Q: The target is the HipA N-terminal subdomain 1 domain-containing protein from Kosmotogaceae, and the binder is a 67-residue minibinder.
Target sequence: MRKAVLYYRAEPDRKIPIGFLVFDGKHYSFEYDETALKNSETSSLIDILPFSRQTVTYSNKLFPFFSRRLPDKKRRDYHTILDRFGIRNNAELELLFVNNGRLPTDNFEITEIR
Starting binder: QIVTEEEVRKYFPNFRWRVDANGILYIFRGKYSIALDLKDYDGDIEEVYEVAMEIMPPIKELEKAEQ

Predicted starting complex, target first:
Amino acid sequence: MRKAVLYYRAEPDRKIPIGFLVFDGKHYSFEYDETALKNSETSSLIDILPFSRQTVTYSNKLFPFFSRRLPDKKRRDYHTILDRFGIRNNAELELLFVNNGRLPTDNFEITEIR
Amino acid sequence: QIVTEEEVRKYFPNFRWRVDANGILYIFRGKYSIALDLKDYDGDIEEVYEVAMEIMPPIKELEKAEQ
């Protein structure tokens, strides 16, 4: 089982937990943090995310919100990227964690927990 | 649009649902929801239903209870 926290970087040195991404070896799930749902600062951020406030969301593949943060599998250098980071298994999750899933276009980051 | 509203209602009559701009079908029941990329199935809504029931057996049980 792999677990990660989705954070929003509200300030350069302050991040707020938004929700939890879980992979049980077969399926992915996402669930919001209850405090984030009640926090006025993060509640409006949740409205633009694809996940329902009221449910745990399940899928048979990594949700687009997370997978859009990864190198495109069609790149000629995709396997070189994997080799560079020593990735042999669970390529999507490992790639997601390499840079905390950061994009230059938003303030979300993802951190694995053990 | 990969599937019609009529097709979704036929297979998911007791579910709240939506399809986003990326072609992801979200199916809601109780405290559970399922997100499936319709492009992975070429719009075969019957296959989408079978996958949804595999992912979420509690949703399938709720559907039976409301027949």
Both structures and binding effects here are computed, by a model scoring modelled interfaces, and nothing was measured.
Start with helix 1 of the binder. Explain what E5K does to binding.

A: It is predicted to enhance binding, so K5 joins the running best. The contacts don't explain why: neither E5 nor K5 steadily touches the target. Elsewhere, binder Y26 gains an H-bond to the backbone of target P50 while R18 loses its own, V51 now meets N60, and E54 lies against K26. I24 loses P64 and F28 loses S52. That is a reshuffle, not a clear gain.

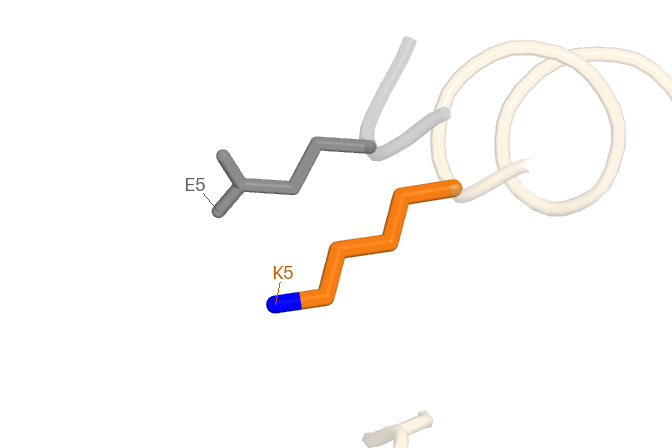
E5K on the binder, with the old side chain in gray and the new one in orange; no target residue is close enough to be drawn. Each close-up shows one of several predicted models, with close polar atoms joined by dashes; a bond that most other predictions lack is treated as absent in the text.

Q: Next is V51T+E54D, both on helix 2. What is the net effect on binding when the running best is altered this way?

A: No net effect is predicted, and the running best stays as it was. V51 rests against target N60, and T51 still does. E54 has a salt bridge with K26, an H-bond to H27 and packing against both. D54 keeps only the salt bridge, probably because its side chain is shorter. I24 regains contact with P64, which may offset some of that loss, but the pair can't be separated.

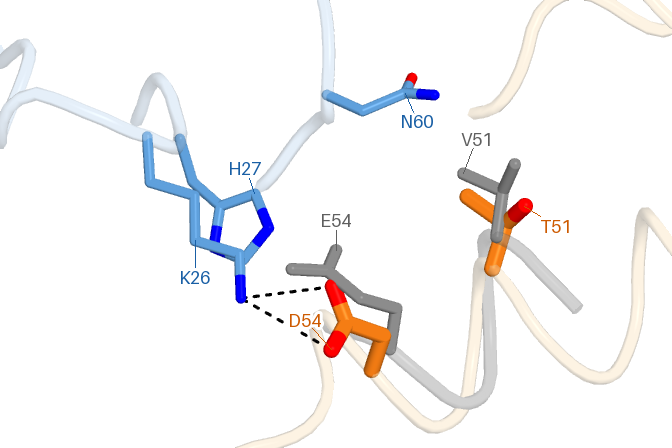
V51T and E54D on helix 2, with target residues K26, H27 and N60.

Q: Is K31Q+S33D harmful or helpful? K31 is in the loop before strand 3, and S33 is on that strand.

A: Harmful, and by a large margin, according to the prediction; neither substitution is kept. In the running best, K31 pairs backbone to backbone with target V56. S33 does the same with V56 and Y58, while its side chain H-bonds to T55 and T57 and sits against T55. The mutant has no reliably modelled placement, so its new contacts can't be read. One plausible reason is that D33 puts a charge where a small, neutral hydroxyl fitted, though K31Q may contribute.

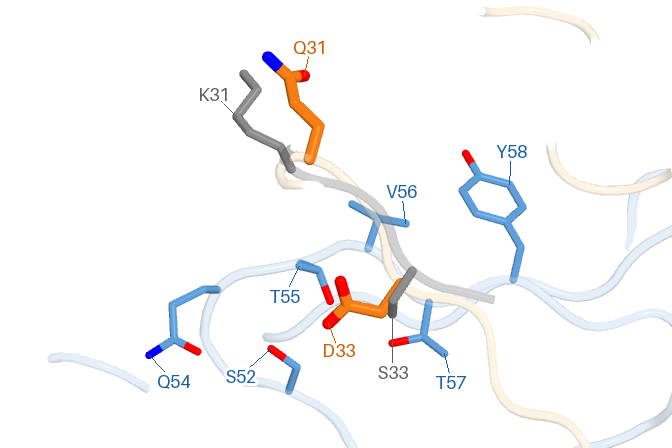
K31Q and S33D laid onto the earlier design's pose, with target residues S52, Q54, T55, V56, T57 and Y58.

Q: Following E46D, on helix 2, how does the binder compare with the running best?

A: It is expected to bind comparably, so E46 stays. Neither E46 nor D46 has a steady contact with the target, and both carry the same negative charge, which fits the flat result. The one change is at a distance: E54 no longer lies against K26.

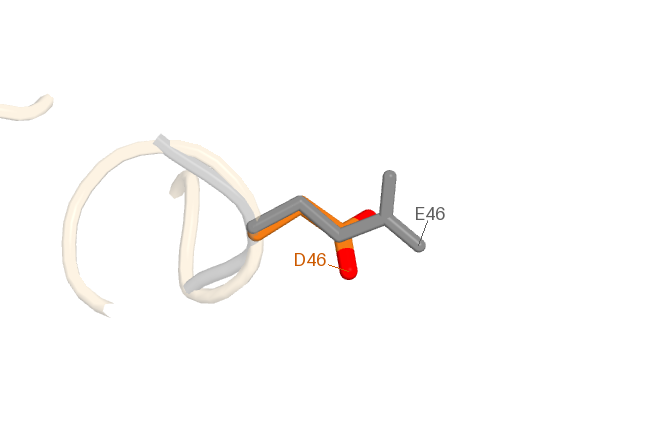
E46D on helix 2, with no target residue close enough to be drawn.

Q: Does D40I+I59F make the binder stick better to the target? D40 is in the loop after strand 3, and I59 is on helix 2.

A: No, the prediction is much worse binding, and the running best is unchanged. D40 forms a salt bridge with target K61; I40 can only lie against that lysine, since it has no charge to offer. I59 sits against Y58, and F59 has no steady contact there. Y41 gains an H-bond to N60, evidently not enough to compensate. Both positions lose something, so the blame can't be divided.

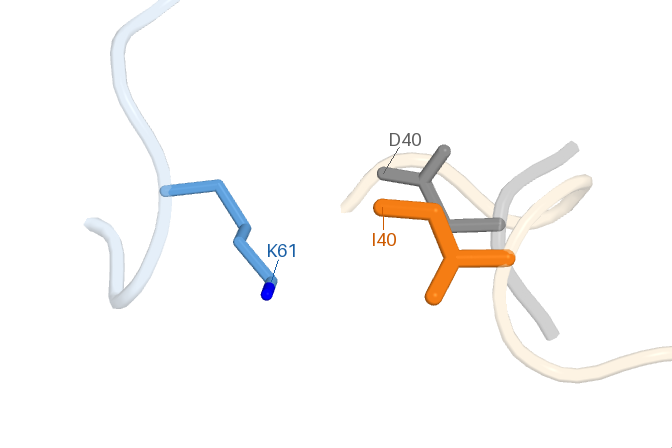
D40I in the loop after strand 3, with target residue K61.

Q: Will I34F, in the middle of strand 3, let the binder engage the target more strongly?

A: No, much less strongly, by the prediction, and I34 is retained. I34 has only a light contact with target Y58, so there is little direct contact to lose. The mutant's interface can't be modelled reliably. Perhaps the bulkier aromatic ring doesn't fit at this point in the strand.

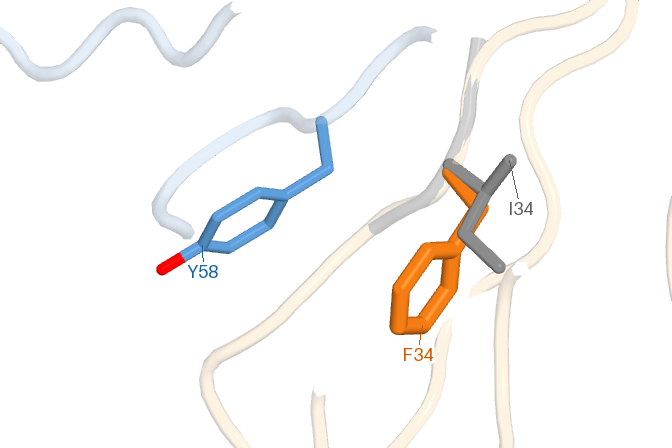
I34F on strand 3, with target residue Y58.

Q: Explain what I34T+L36Q, also on strand 3, does to the binding of the binder.

A: It is predicted to impair binding severely, so neither substitution is carried forward. I34 lightly touches Y58, and L36 lightly touches S59 and N60. Both replacements are more polar, and neither has a dependable modelled position. Losing greasy side chains from the strand may be the problem, but this mutant doesn't show which one matters.

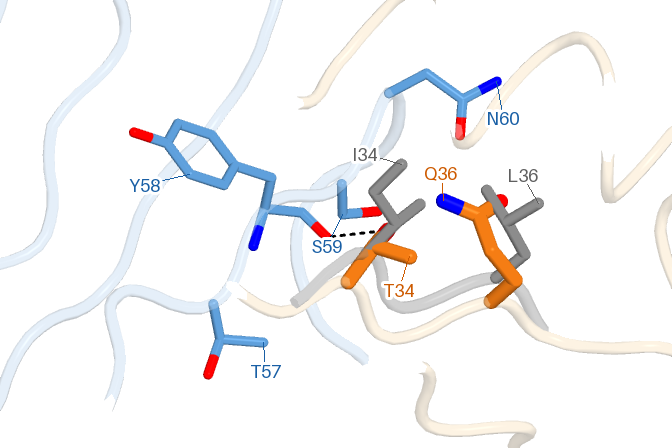
I34T and L36Q on strand 3, with target residues T57, Y58, S59 and N60.

Q: What is the net effect when the running best is altered to give D40N+D44N, two loop substitutions?

A: A net gain in predicted binding, and both substitutions are kept. The contacts don't account for it well. D40 gives up its salt bridge with target K61, and N40 only grazes that residue. Position 44 has no steady contact before or after. On helix 2, L62 now reaches Y58, which may help. At least in this pairing, the D40 salt bridge appears dispensable.

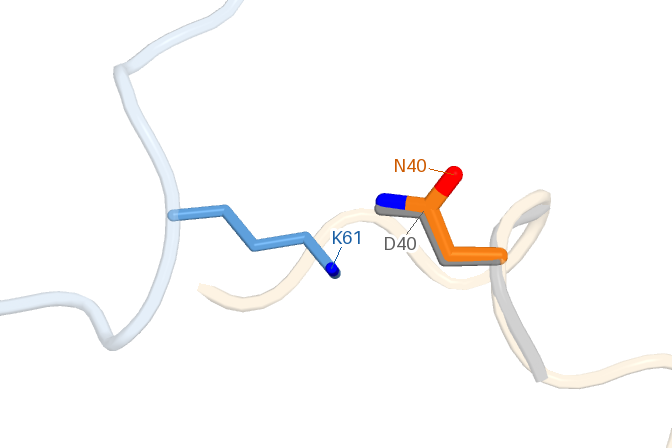
D40N in the loop after strand 3, with target residue K61.

Q: Is Y32I+I34L, on strand 3, harmful or helpful?

A: Harmful, with a large predicted loss, so Y32 and I34 remain. Y32 lies across target V56 and Y58, whereas I32 reaches only Y58. L34 actually touches Y58 more firmly than I34 did, and I55 gains contact with it too, but I59 and L62 lose theirs. Removing the broad aromatic ring at position 32 is a likely cause, though I34L can't be ruled out.

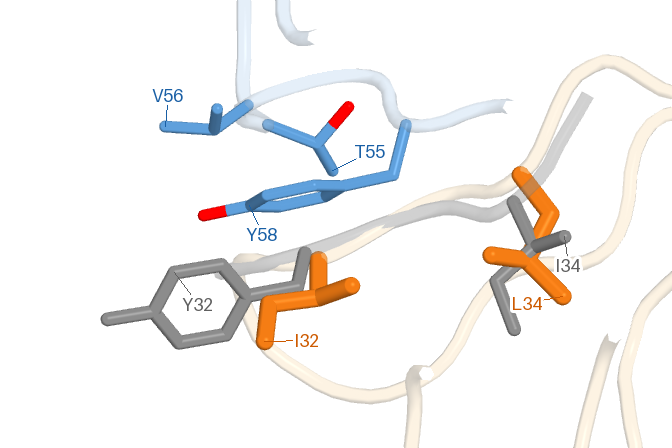
Y32I and I34L on strand 3, with target residues T55, V56 and Y58.

Q: Following Y26W+P58F, how does the binder compare with the running best? Y26 is on strand 2 and P58 on helix 2.

A: It is predicted to bind better, and both substitutions are carried forward. Y26 has an H-bond to the backbone of target P50. W26 trades it for packing against P50, F51 and T57. P58 only brushes H27, while F58 covers H27 and Y58. In exchange, I55 loses H27 and I59 loses Y58. The larger aromatic surfaces probably suit these target residues, but the gain belongs to the pair.

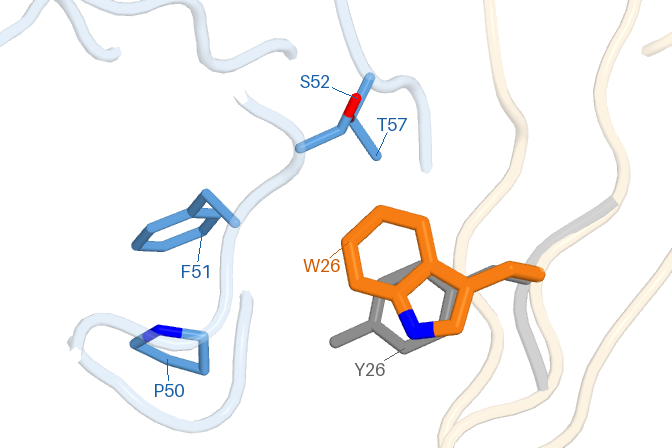
Y26W on strand 2, with target residues P50, F51, S52 and T57.

Q: Does F28H+K31R make the binder stick better to the target? F28 is on strand 2, and K31 is in the loop before strand 3.

A: No, it is expected to bind worse, and the running best stands. F28 lightly touches S52 and T55; H28 has no steady contact. R31 keeps the backbone pairing with V56. Nearby, S33 loses its packing against T55 and its H-bond to T57. Swapping a greasy ring for a more polar one may weaken this edge, but the two substitutions aren't tested apart.

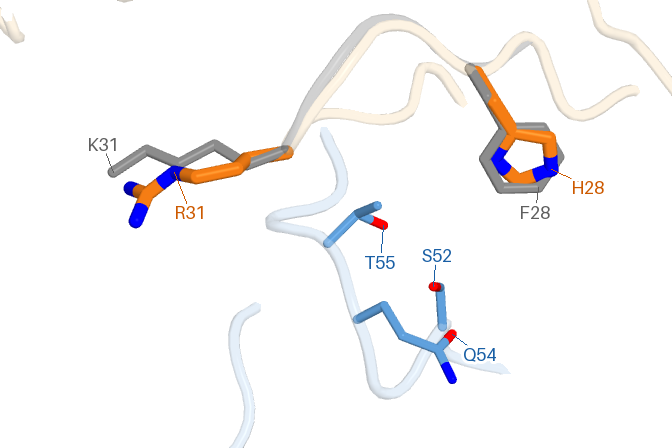
F28H and K31R, with target residues S52, Q54 and T55.

Q: Will L36E, on strand 3, let the binder engage the target more strongly?

A: No, about as strongly, by the prediction, so L36 stays. The contacts look richer: L36 only skims S59 and N60, while E36 H-bonds to S59 and to the backbone of N60 and lies against S59. Y41 also meets K61, and I55 meets H27. Perhaps the cost of stripping water from a charged side chain cancels the benefit.

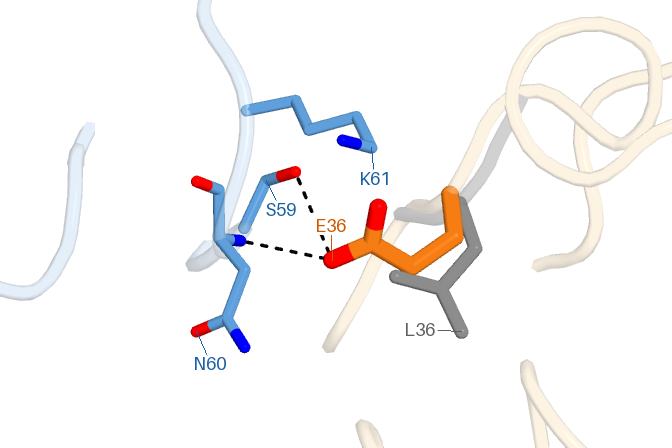
L36E on strand 3, with target residues S59, N60 and K61.

Q: Explain what V51A, on helix 2, does to binding.

A: It is predicted to leave binding unchanged, and V51 is retained. V51 rests against target N60, while the smaller A51 just grazes it. This contact seems to contribute little, which agrees with the flat result when threonine stood here alongside E54D.

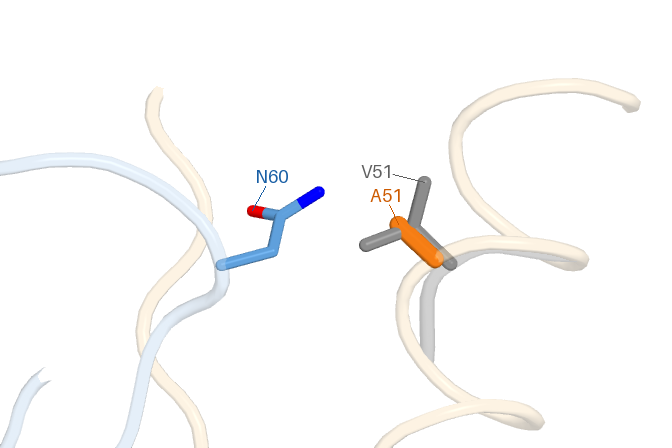
V51A on helix 2, with target residue N60.

Q: What is the net effect of F28M+S33P, on strands 2 and 3?

A: A large net loss in predicted binding, and neither substitution is kept. F28 has only light contact with S52 and T55. S33 is far busier, with its side-chain H-bonds to T55 and T57 and its backbone pairing with V56 and Y58. The mutant's pose is too uncertain to read. Proline is a poor fit for regular strand pairing, so S33P is the likelier culprit, though F28M isn't cleared.

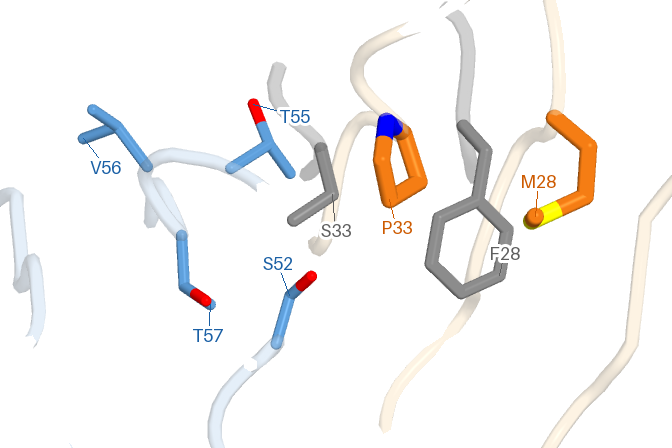
F28M and S33P, with target residues S52, T55, V56 and T57.

Q: Is K31E+S33E harmful or helpful?

A: Harmful, again by a wide predicted margin, so K31 and S33 remain. The same backbone pairing and serine H-bonds are at stake, and the modelled interface is again unreliable. E33 is larger than serine and charged, which probably disturbs a spot suited to a small hydroxyl. K31E reverses a charge next door, and its share is unknown.

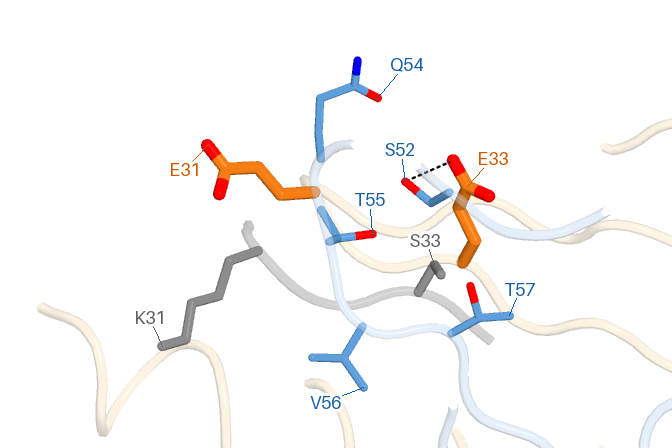
K31E and S33E, with target residues S52, Q54, T55, V56 and T57.

Q: Following Y41K+V51G, how does the binder compare with the running best? Y41 is in the loop after strand 3, and V51 is on helix 2.

A: It is predicted to bind worse, and neither substitution is adopted. Y41 lightly touches N60; K41 instead sits near target K74, and like charges repel. G51 merely grazes N60, as A51 did without harm, so that lost contact alone is an unlikely cause. I24, A35 and I55 gain contacts with P64, F63 and Y58 respectively, while D37 loses P64. The two substitutions can't be separated.

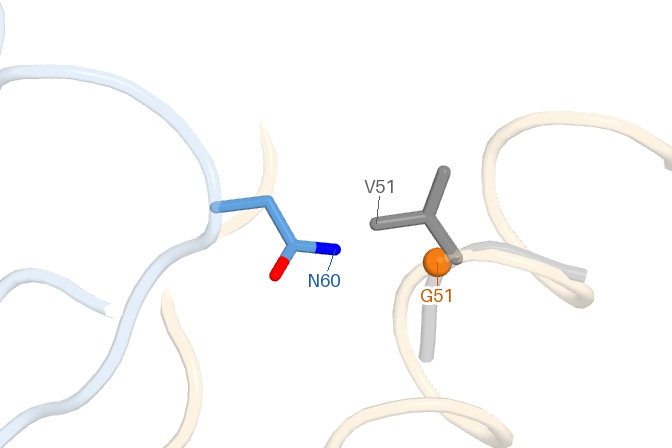
V51G on helix 2, with target residue N60.

Q: Which design is the overall best?

A: The one carrying E5K, D40N, D44N, Y26W and P58F, predicted to bind far better than the starting design.
Final binder: QIVTKEEVRKYFPNFRWRVDANGILWIFRGKYSIALDLKNYDGNIEEVYEVAMEIMPFIKELEKAEQ

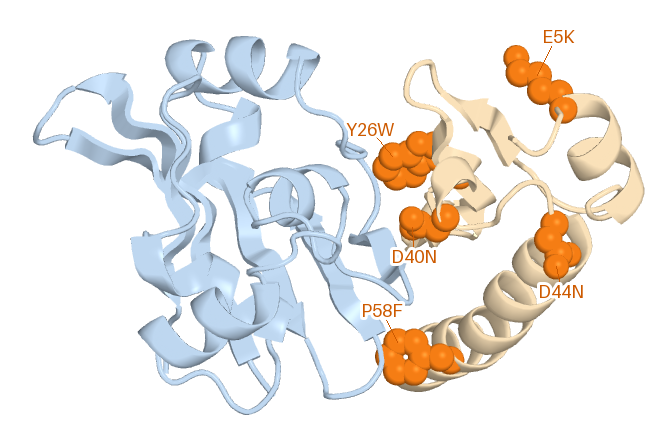
The whole final complex, with the target in pale blue, the binder in pale orange and the side chains that differ from the start as orange spheres.

Q: So what does this target want from a binder?

A: The predictions favor a strand that pairs with target residues V56 to Y58, backed by greasy and aromatic side chains. On strand 3, keep S33: its small hydroxyl serves T55 and T57, and D, P and E there all came with large losses, though always beside another substitution. Keep Y32 for its ring over V56 and Y58, with the same caution. Keep I34 too; I34F alone is heavily penalized, even though I34 hardly contacts the target.

Broad aromatics look favorable at 26, facing P50, F51 and T57, and at 58, facing H27 and Y58, though they were tested only together. At 54, an acid suits K26. Position 51 tolerates alanine, and position 36 accepts glutamate without gaining from it.

Avoid charge or proline at 33, and be wary of a positive charge at 41, near K74. Don't count contacts alone: E5K helps without touching the target, and D40N+D44N helps despite losing a salt bridge.